Client: The target is a 2,3-diphosphoglycerate-dependent phosphoglycerate mutase from Gammaproteobacteria.

Target sequence: MPALIRRPFVFLRHGQSTRNLERRIGGQHDVALTPQGEDEAKRAGELLGDIDWSLAVSSPLQRAYRTAELALGRAPDRIVDGLMERHWGDLEGQPIPETIPYTSTPPGGESWQTFVERIATTLNALLDEAETPLIVGHSGLVRAVRGLTHGSPAGPRSANAIPLWIAPEGTENWVIRPFEPTDRLSACR

Starting minibinder: GEFDESLLNSPEFSGFSPREREVVRQFLEEYFAAQGRPPSSALQRFIAQFAADLVRQFRRSGGSSSSSSDEALLARLRRELQEDDFF

Modelled complex:
Amino acid sequence: MPALIRRPFVFLRHGQSTRNLERRIGGQHDVALTPQGEDEAKRAGELLGDIDWSLAVSSPLQRAYRTAELALGRAPDRIVDGLMERHWGDLEGQPIPETIPYTSTPPGGESWQTFVERIATTLNALLDEAETPLIVGHSGLVRAVRGLTHGSPAGPRSANAIPLWIAPEGTENWVIRPFEPTDRLSACR
Amino acid sequence: GEFDESLLNSPEFSGFSPREREVVRQFLEEYFAAQGRPPSSALQRFIAQFAADLVRQFRRSGGSSSSSSDEALLARLRRELQEDDFF
Repeated sequence: MPALIRRPFVFLRHGQSTRNLERRIGGQHDVALTPQGEDEAKRAGELLGDIDWSLAVSSPLQRAYRTAELALGRAPDRIVDGLMERHWGDLEGQPIPETIPYTSTPPGGESWQTFVERIATTLNALLDEAETPLIVGHSGLVRAVRGLTHGSPAGPRSANAIPLWIAPEGTENWVIRPFEPTDRLSACR
Repeated sequence: GEFDESLLNSPEFSGFSPREREVVRQFLEEYFAAQGRPPSSALQRFIAQFAADLVRQFRRSGGSSSSSSDEALLARLRRELQEDDFF
């Protein structure tokens, strides 16, 4: 399992989708943003501010790239297939359970190891290419990053369309926290 | 519970001891009792497969068929459950 390149990035989970509203698992089903989700994406743009991103990328799923478009006020620089949500297989479209064993393989879906390796490979390629890229995707990525940085997917839910600062802290740790206006200076450099 | 107990007759549970089957049954009953709606067949298969796989891992790491092992296995099953991110 490759370690993440120790460079910061800004992550944005898509706004509310129709599957979020229905309380059903979206996975790789290509569902749309709700009107609330579109408003959330525009507000994410306000939170990020006017940044000249060295690279802004999105998952190919419409809820993610539409979020990127609304947050940026333009198309993202690139669509990156490796940012796609975990394939949840037979669970896609089914009601969301209260708890879920993230490290188990859904029938017809992607194993946890395969998913984390895909995210790590994808993130490392982006972090090697650009300083502080904006990456627009899905909640599974935050779980995968925790797996890579903390050894476990455990942690709080990711909010729709709240930008996160994800960065090295000290020599061996990482921080995952909401983006703050002071981060704009670091993101420009 | 609210789950289809015939899942315990599926091939993935072949070779399980009565104690292992009872720990899995207790876990499944507990898990599905916490659901606010009837569980889908897909969810039932997923959680059953998860439980079976964890019992196999537990055996390989030297777990025994004692009551303290049963409690450890059940705790391990519970510990793997995380709050969802699908909201």

Consultant: All structures and binding outcomes here are computed predictions, not measurements.

Client: Does the binder mutation F46S retain, exceed or fall short of the starting design's binding?

Consultant: It is predicted to fall far short. In helix 3, F46 lies against the target's L91, I100, P101 and S104 through P107. With serine, no reliable complex emerges, suggesting that this largely nonpolar patch needs more than a small polar side chain.

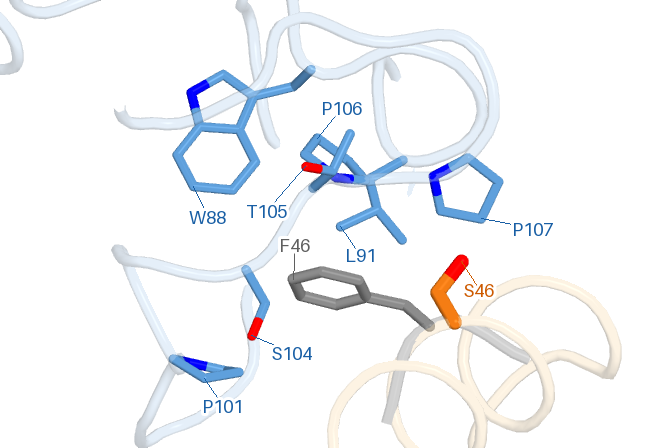
F46S overlaid on the earlier pose near target L91, P101 and P107, with the old side chain gray, the new one orange and target residues blue. The close-ups each come from a single predicted structure, whose polar contacts are dashed; only those that persist from model to model count as bonds in the text.

Client: Is binding preserved with L43I, F46W, E83I and D85T together?

Consultant: No, predicted binding is reduced. I43 trades the target's L91 for Q94, while W46 hydrogen-bonds to target S104 but loses I100, T105 and P106. In the binder's tail, I83 and T85 give up salt bridges to target R157 and R143. Any of these could contribute.

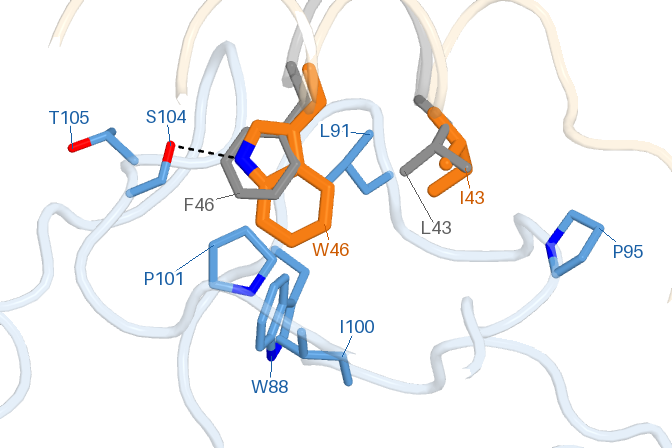
F46W and L43I beside target W88, L91, P101 and S104.

Client: How does L43Q alone change affinity?

Consultant: The prediction is that it lowers it. This helix 3 leucine rests on the target's L91 and P97, whereas glutamine hydrogen-bonds to the backbone of target P95. That bond apparently cannot make up for the nonpolar packing.

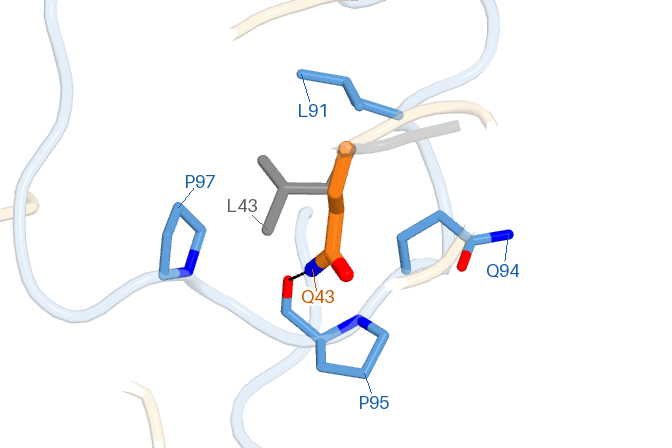
L43Q among target L91, Q94, P95 and P97.

Client: How would you characterise the impact of E80V on the bound state?

Consultant: The modelled complex is strongly destabilised. E80, in helix 4, hydrogen-bonds to the target's T103, which valine cannot do. The pose also shifts, and binder Q82 loses its backbone bond to target I100, so the damage may owe more to that rearrangement.

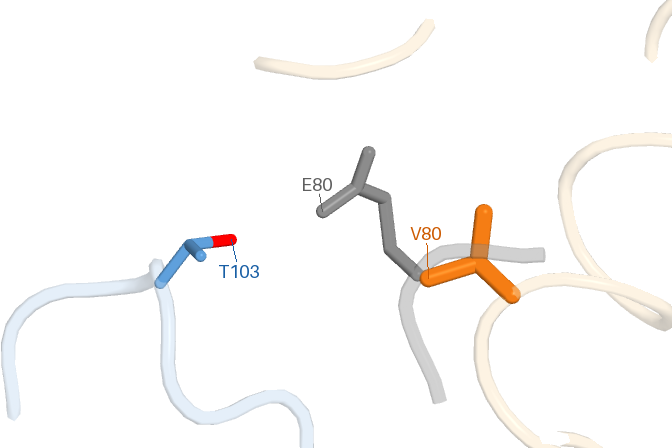
E80V next to target T103.

Client: Tell me whether E83D affects binding.

Consultant: It doesn't appear to in the prediction. E83 forms a salt bridge with the target's R157, and its backbone bonds to target R143. The shorter aspartate holds no lasting contact, so those links seem dispensable. The starting design remains the current lead.

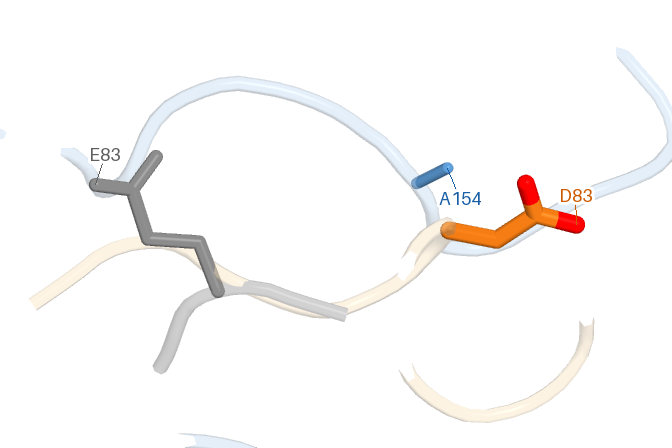
E83D near target A154, with the old binder overlaid on the new pose.

Client: I'm worried F87Y might wreck binding. Should I be?

Consultant: No, predicted binding stays about the same. At the tail's tip, tyrosine still lies against the target's R23 and R157 and keeps a backbone bond to R13, though not to N20. The added hydroxyl offers no evident benefit, so it isn't kept.

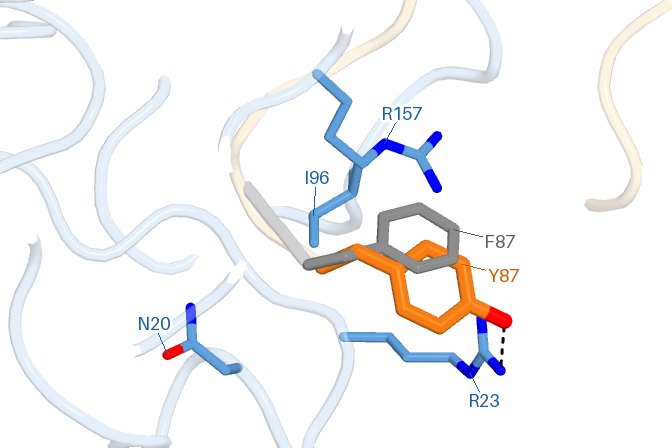
F87Y near target N20, R23, I96 and R157.

Client: Does a candidate with A42E, E83I, F86N and F87L retain, exceed or fall short of the current lead's binding?

Consultant: It is predicted to retain it. E42, in helix 3, adds contact with the target's Q94. The tail rearranges: I83 meets target Y102, P153 and A154, N86 hydrogen-bonds to target R13, and L87 takes over F86's packing against target I25 and W88. The tail seems to have alternative fits, and the lead stays.

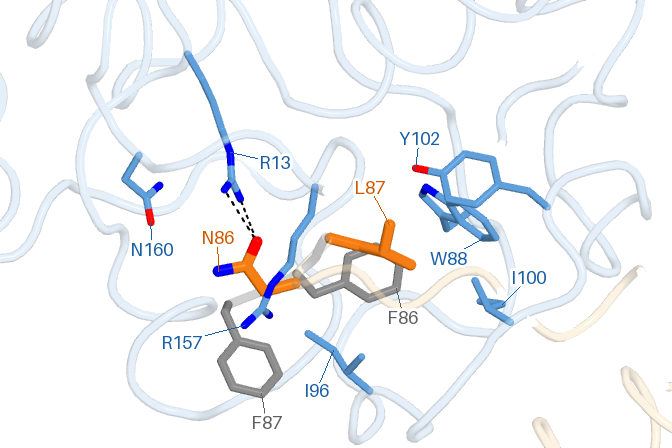
F87L and F86N near target R13, W88 and Y102, with the old binder overlaid on the new pose.

Client: Is binding preserved with F46L, I47E, E80Q and F87L?

Consultant: No, it is predicted to drop sharply, with no dependable pose. F46L removes the aromatic ring, and I47E puts a charge where isoleucine meets the target's P101. Both are plausible causes, though E80Q may contribute. F87L has already appeared in a tolerated combination.

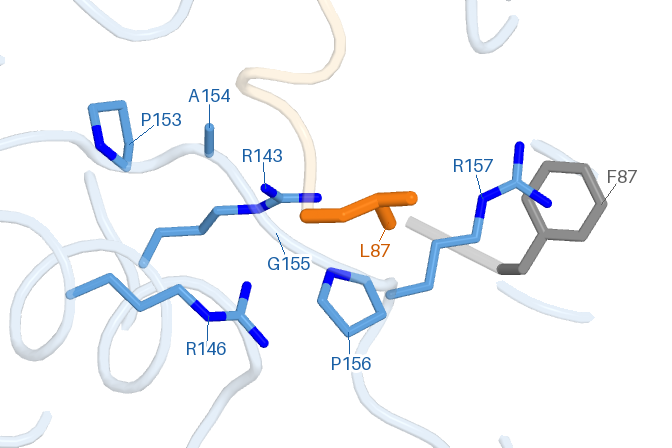
F87L overlaid on the earlier pose near target R143, P153 and R157.

Client: How does D84A change affinity?

Consultant: It is predicted to raise it, making this candidate the current lead. The tail aspartate gives up a salt bridge with the target's R157 and packing on I96. Alanine instead touches target E98 and bonds to it backbone to backbone, while binder Y31 and L81 gain packing on target T99. Removing a negative charge may ease the approach to acidic E98. Binder E80's bond to target T103 also disappears, so that bond alone can't explain E80V.

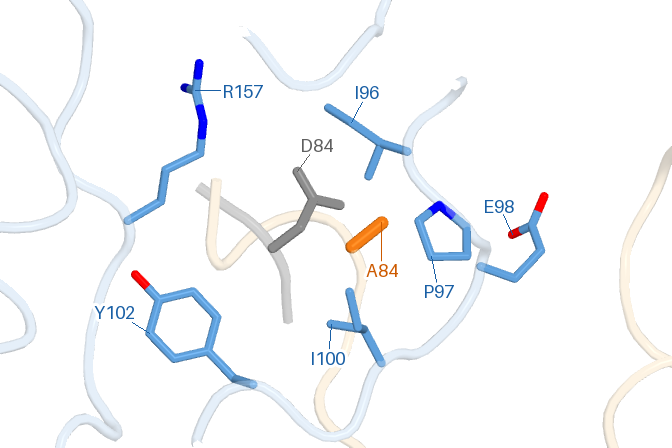
D84A near target I96, E98, I100 and R157.

Client: What is the impact of F50I on the bound state?

Consultant: It is severely destabilised in the prediction, which finds no convincing pose. F50, in helix 3, covers the target's P101 and S104. Isoleucine is also hydrophobic, so shape probably matters: a branched chain may fit poorly where a flat ring lies against proline.

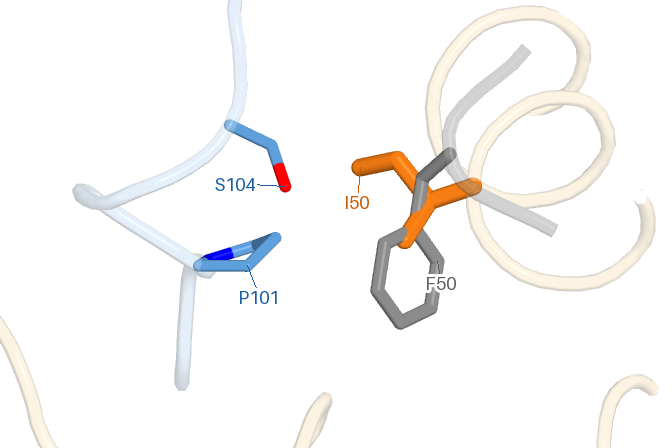
F50I beside target P101 and S104.

Client: Tell me whether G36K, L81V, Q82H and F87S together affect binding.

Consultant: They seem to: predicted binding improves, and this becomes the current lead. K36, in a loop, rests against the target's E98, which glycine only grazes, and their opposite charges may help. V81 keeps leucine's contacts with target T99 through P101, and H82 keeps the backbone bond to target I100 while adding A154. S87 largely lets go, abandoning the phenylalanine's packing around target I25, W88 and Y102. No single mutation can take the credit.

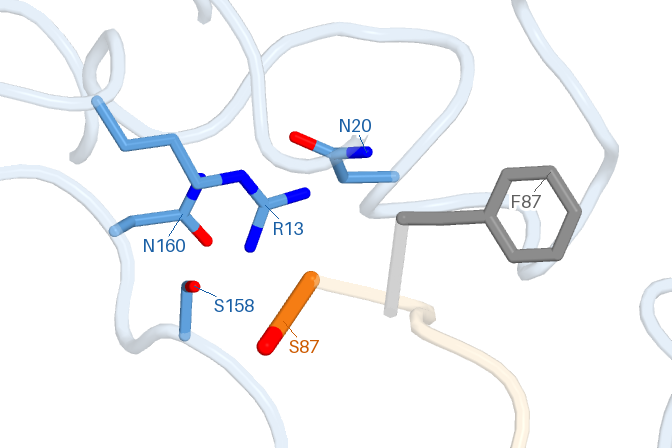
F87S near target R13 and N20, with the old binder overlaid on the new pose.

Client: Should I worry that F86P might wreck binding?

Consultant: No, the prediction leaves binding about level, and the lead stands. F86 now contacts the target's R23, I96 and R157, while proline only brushes I96. Binder D85 gains a bond to the backbone of target S158, which may compensate, or the ring may simply contribute little.

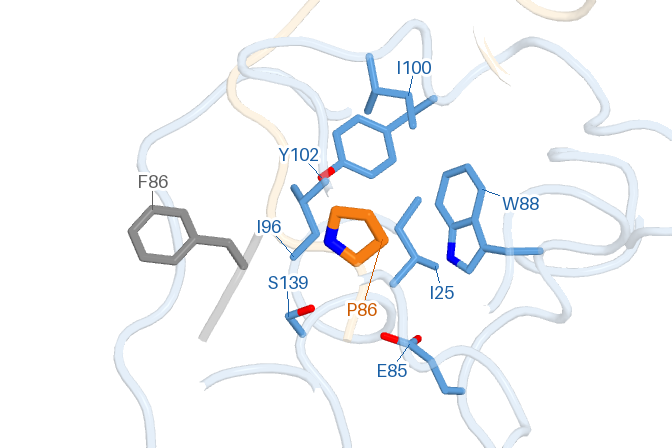
F86P near target I25, W88 and I96, with the old binder overlaid on the new pose.

Client: Does S14R retain, exceed or fall short of the current lead's binding?

Consultant: It is expected to retain it. Neither serine nor arginine at this loop position keeps contact with the target, so the extra charge has no apparent partner. It isn't carried forward.

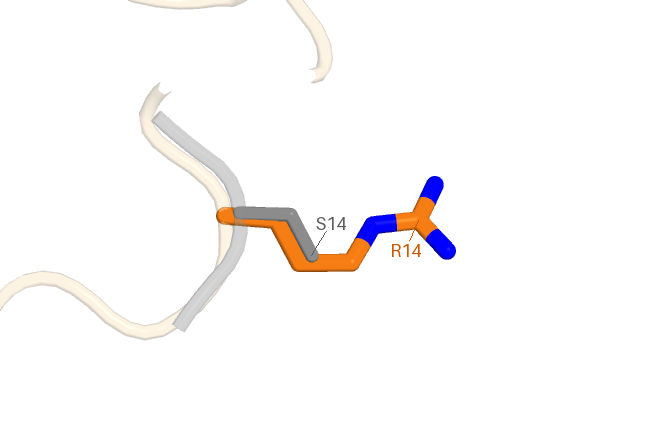
S14R, with no target residue close enough to draw.

Client: Is binding preserved with K36A, A42M, F50Y and A84L?

Consultant: No, predicted binding is greatly reduced. A36 nearly loses the target's E98, and Y50 keeps target P101 but loses S104. M42 adds target Q94, while L84 reaches target I25, W88 and I96 but forfeits the backbone bond to E98. The cause isn't isolated, but added hydrophobic contact evidently doesn't guarantee a better prediction.

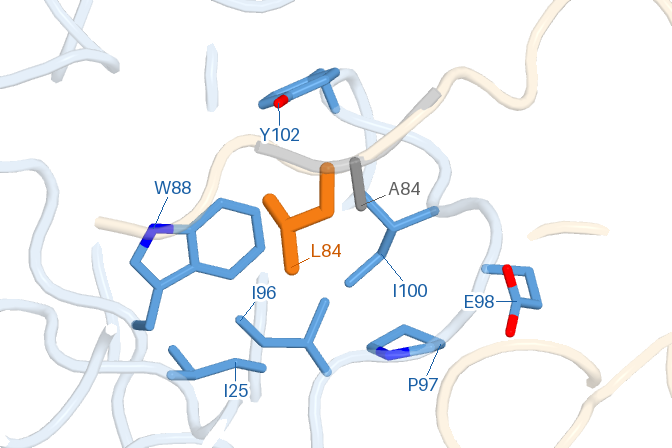
A84L among target I25, W88, I96 and E98.

Client: How does R45Q change affinity?

Consultant: It probably leaves predicted affinity unchanged, so the lead stays. R45, in helix 3, pairs with the target's D90 in the starting design, but that salt bridge is already absent from the current lead. Glutamine makes no lasting contact either.

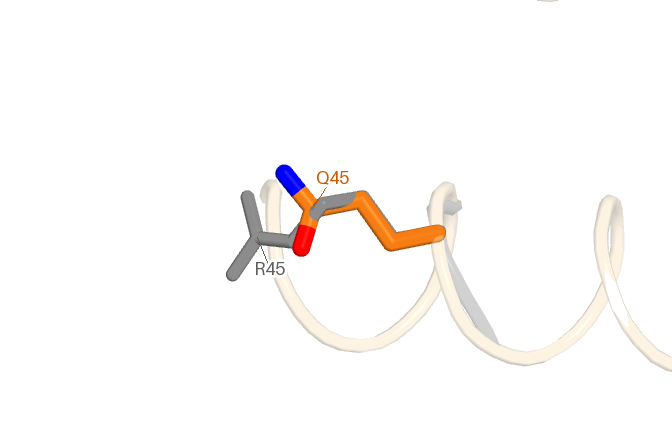
R45Q, with no target residue within drawing range.

Client: How would you characterise the bound state with Y31L, Q35L, S40L and F46I?

Consultant: It is predicted to be heavily destabilised, with no trustworthy pose. Y31, in helix 2, and Q35, in the following loop, hydrogen-bond to the backbone of target T99 and E98 respectively, which leucine side chains cannot do. S40L adds bulk beside target Q94, and F46I removes the broadly packed ring. These effects can't be separated.

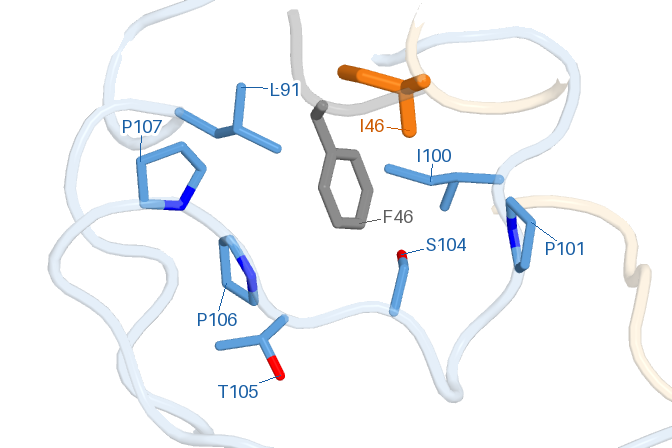
F46I beside target L91, I100, P101 and P107.

Client: Tell me whether I47A, F50S, H82Q and F86Q affect binding.

Consultant: They seem to: predicted binding weakens. A47 loses the target's P101, while S50 still touches it and hydrogen-bonds to target S104. Q82 keeps histidine's contacts, and Q86 swaps packing on target R23 and I96 for a backbone bond to N20. Thinner cover over target P101 is a plausible cause, although a pose survives here without the F50 ring.

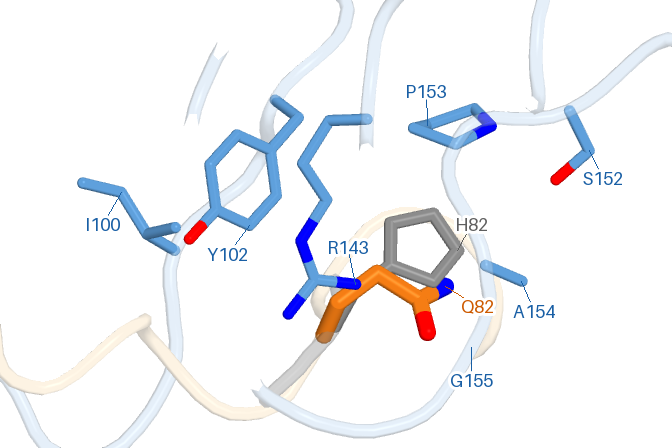
H82Q near target I100, Y102 and A154.

Client: I'm worried about Q35R, L43G, F46Y and F50N. Should I be?

Consultant: Yes, binding is predicted to worsen greatly, and no credible pose forms. Q35R replaces a residue bonded to the backbone of target E98, and L43G strips the side chain lying on target P97. F46Y and F50N add polar groups around target P101. Several supports change at once, so none can be singled out.

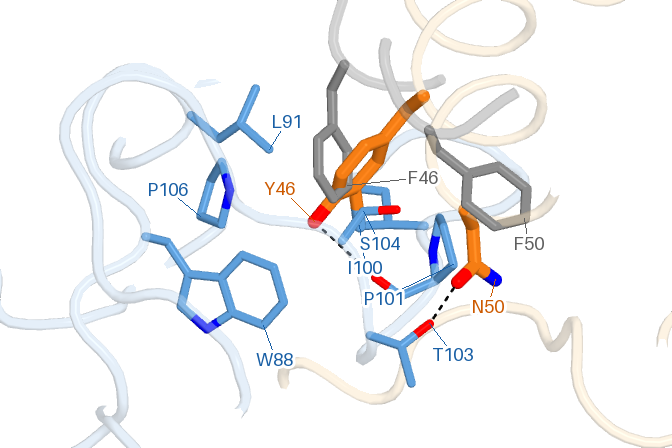
F46Y and F50N overlaid near target L91, P101 and S104.

Client: Which design is best overall?

Consultant: The one carrying D84A plus G36K, L81V, Q82H and F87S. It is predicted to bind far better than the start, with a confidently modelled interface.

Final sequence: GEFDESLLNSPEFSGFSPREREVVRQFLEEYFAAQKRPPSSALQRFIAQFAADLVRQFRRSGGSSSSSSDEALLARLRREVHEADFS

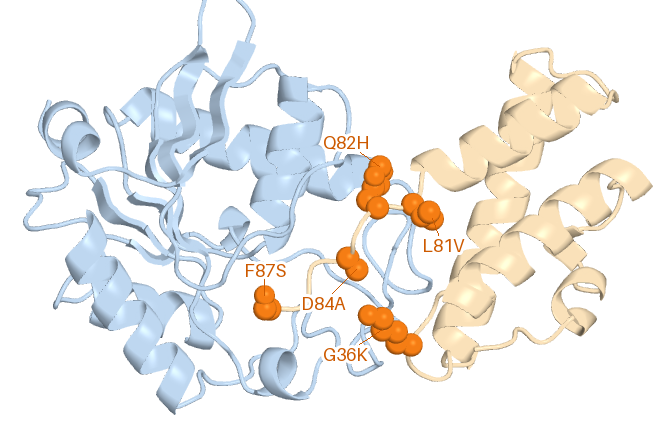
The final complex, with the target pale blue, the binder pale orange and side chains that differ from the start as orange spheres.

Client: What does this target want from a binder?

Consultant: The predictions favor nonpolar cover over the target's proline-rich loop, from L91 to P107. On the binder, that means phenylalanine at 46 and 50, leucine at 43 and probably isoleucine at 47. Every candidate replacing either phenylalanine fares worse, though only F46S and F50I are tested alone.

They also favor hydrogen bonds to the backbone of target E98 through I100, supplied by binder Y31, Q35, H82 and A84. Position 84 does better with small, neutral alanine than with aspartate. Binder K36 beside target E98 and D85 paired with target R143 look worth keeping, though neither is tested alone. Binder positions 14, 45, 83, 86 and 87 tolerate the single changes tried.

The predictions argue against polar replacements for the packing residues of helix 3, isoleucine at 50, valine at 80, and assuming that an extra hydrogen bond or more bulk must help.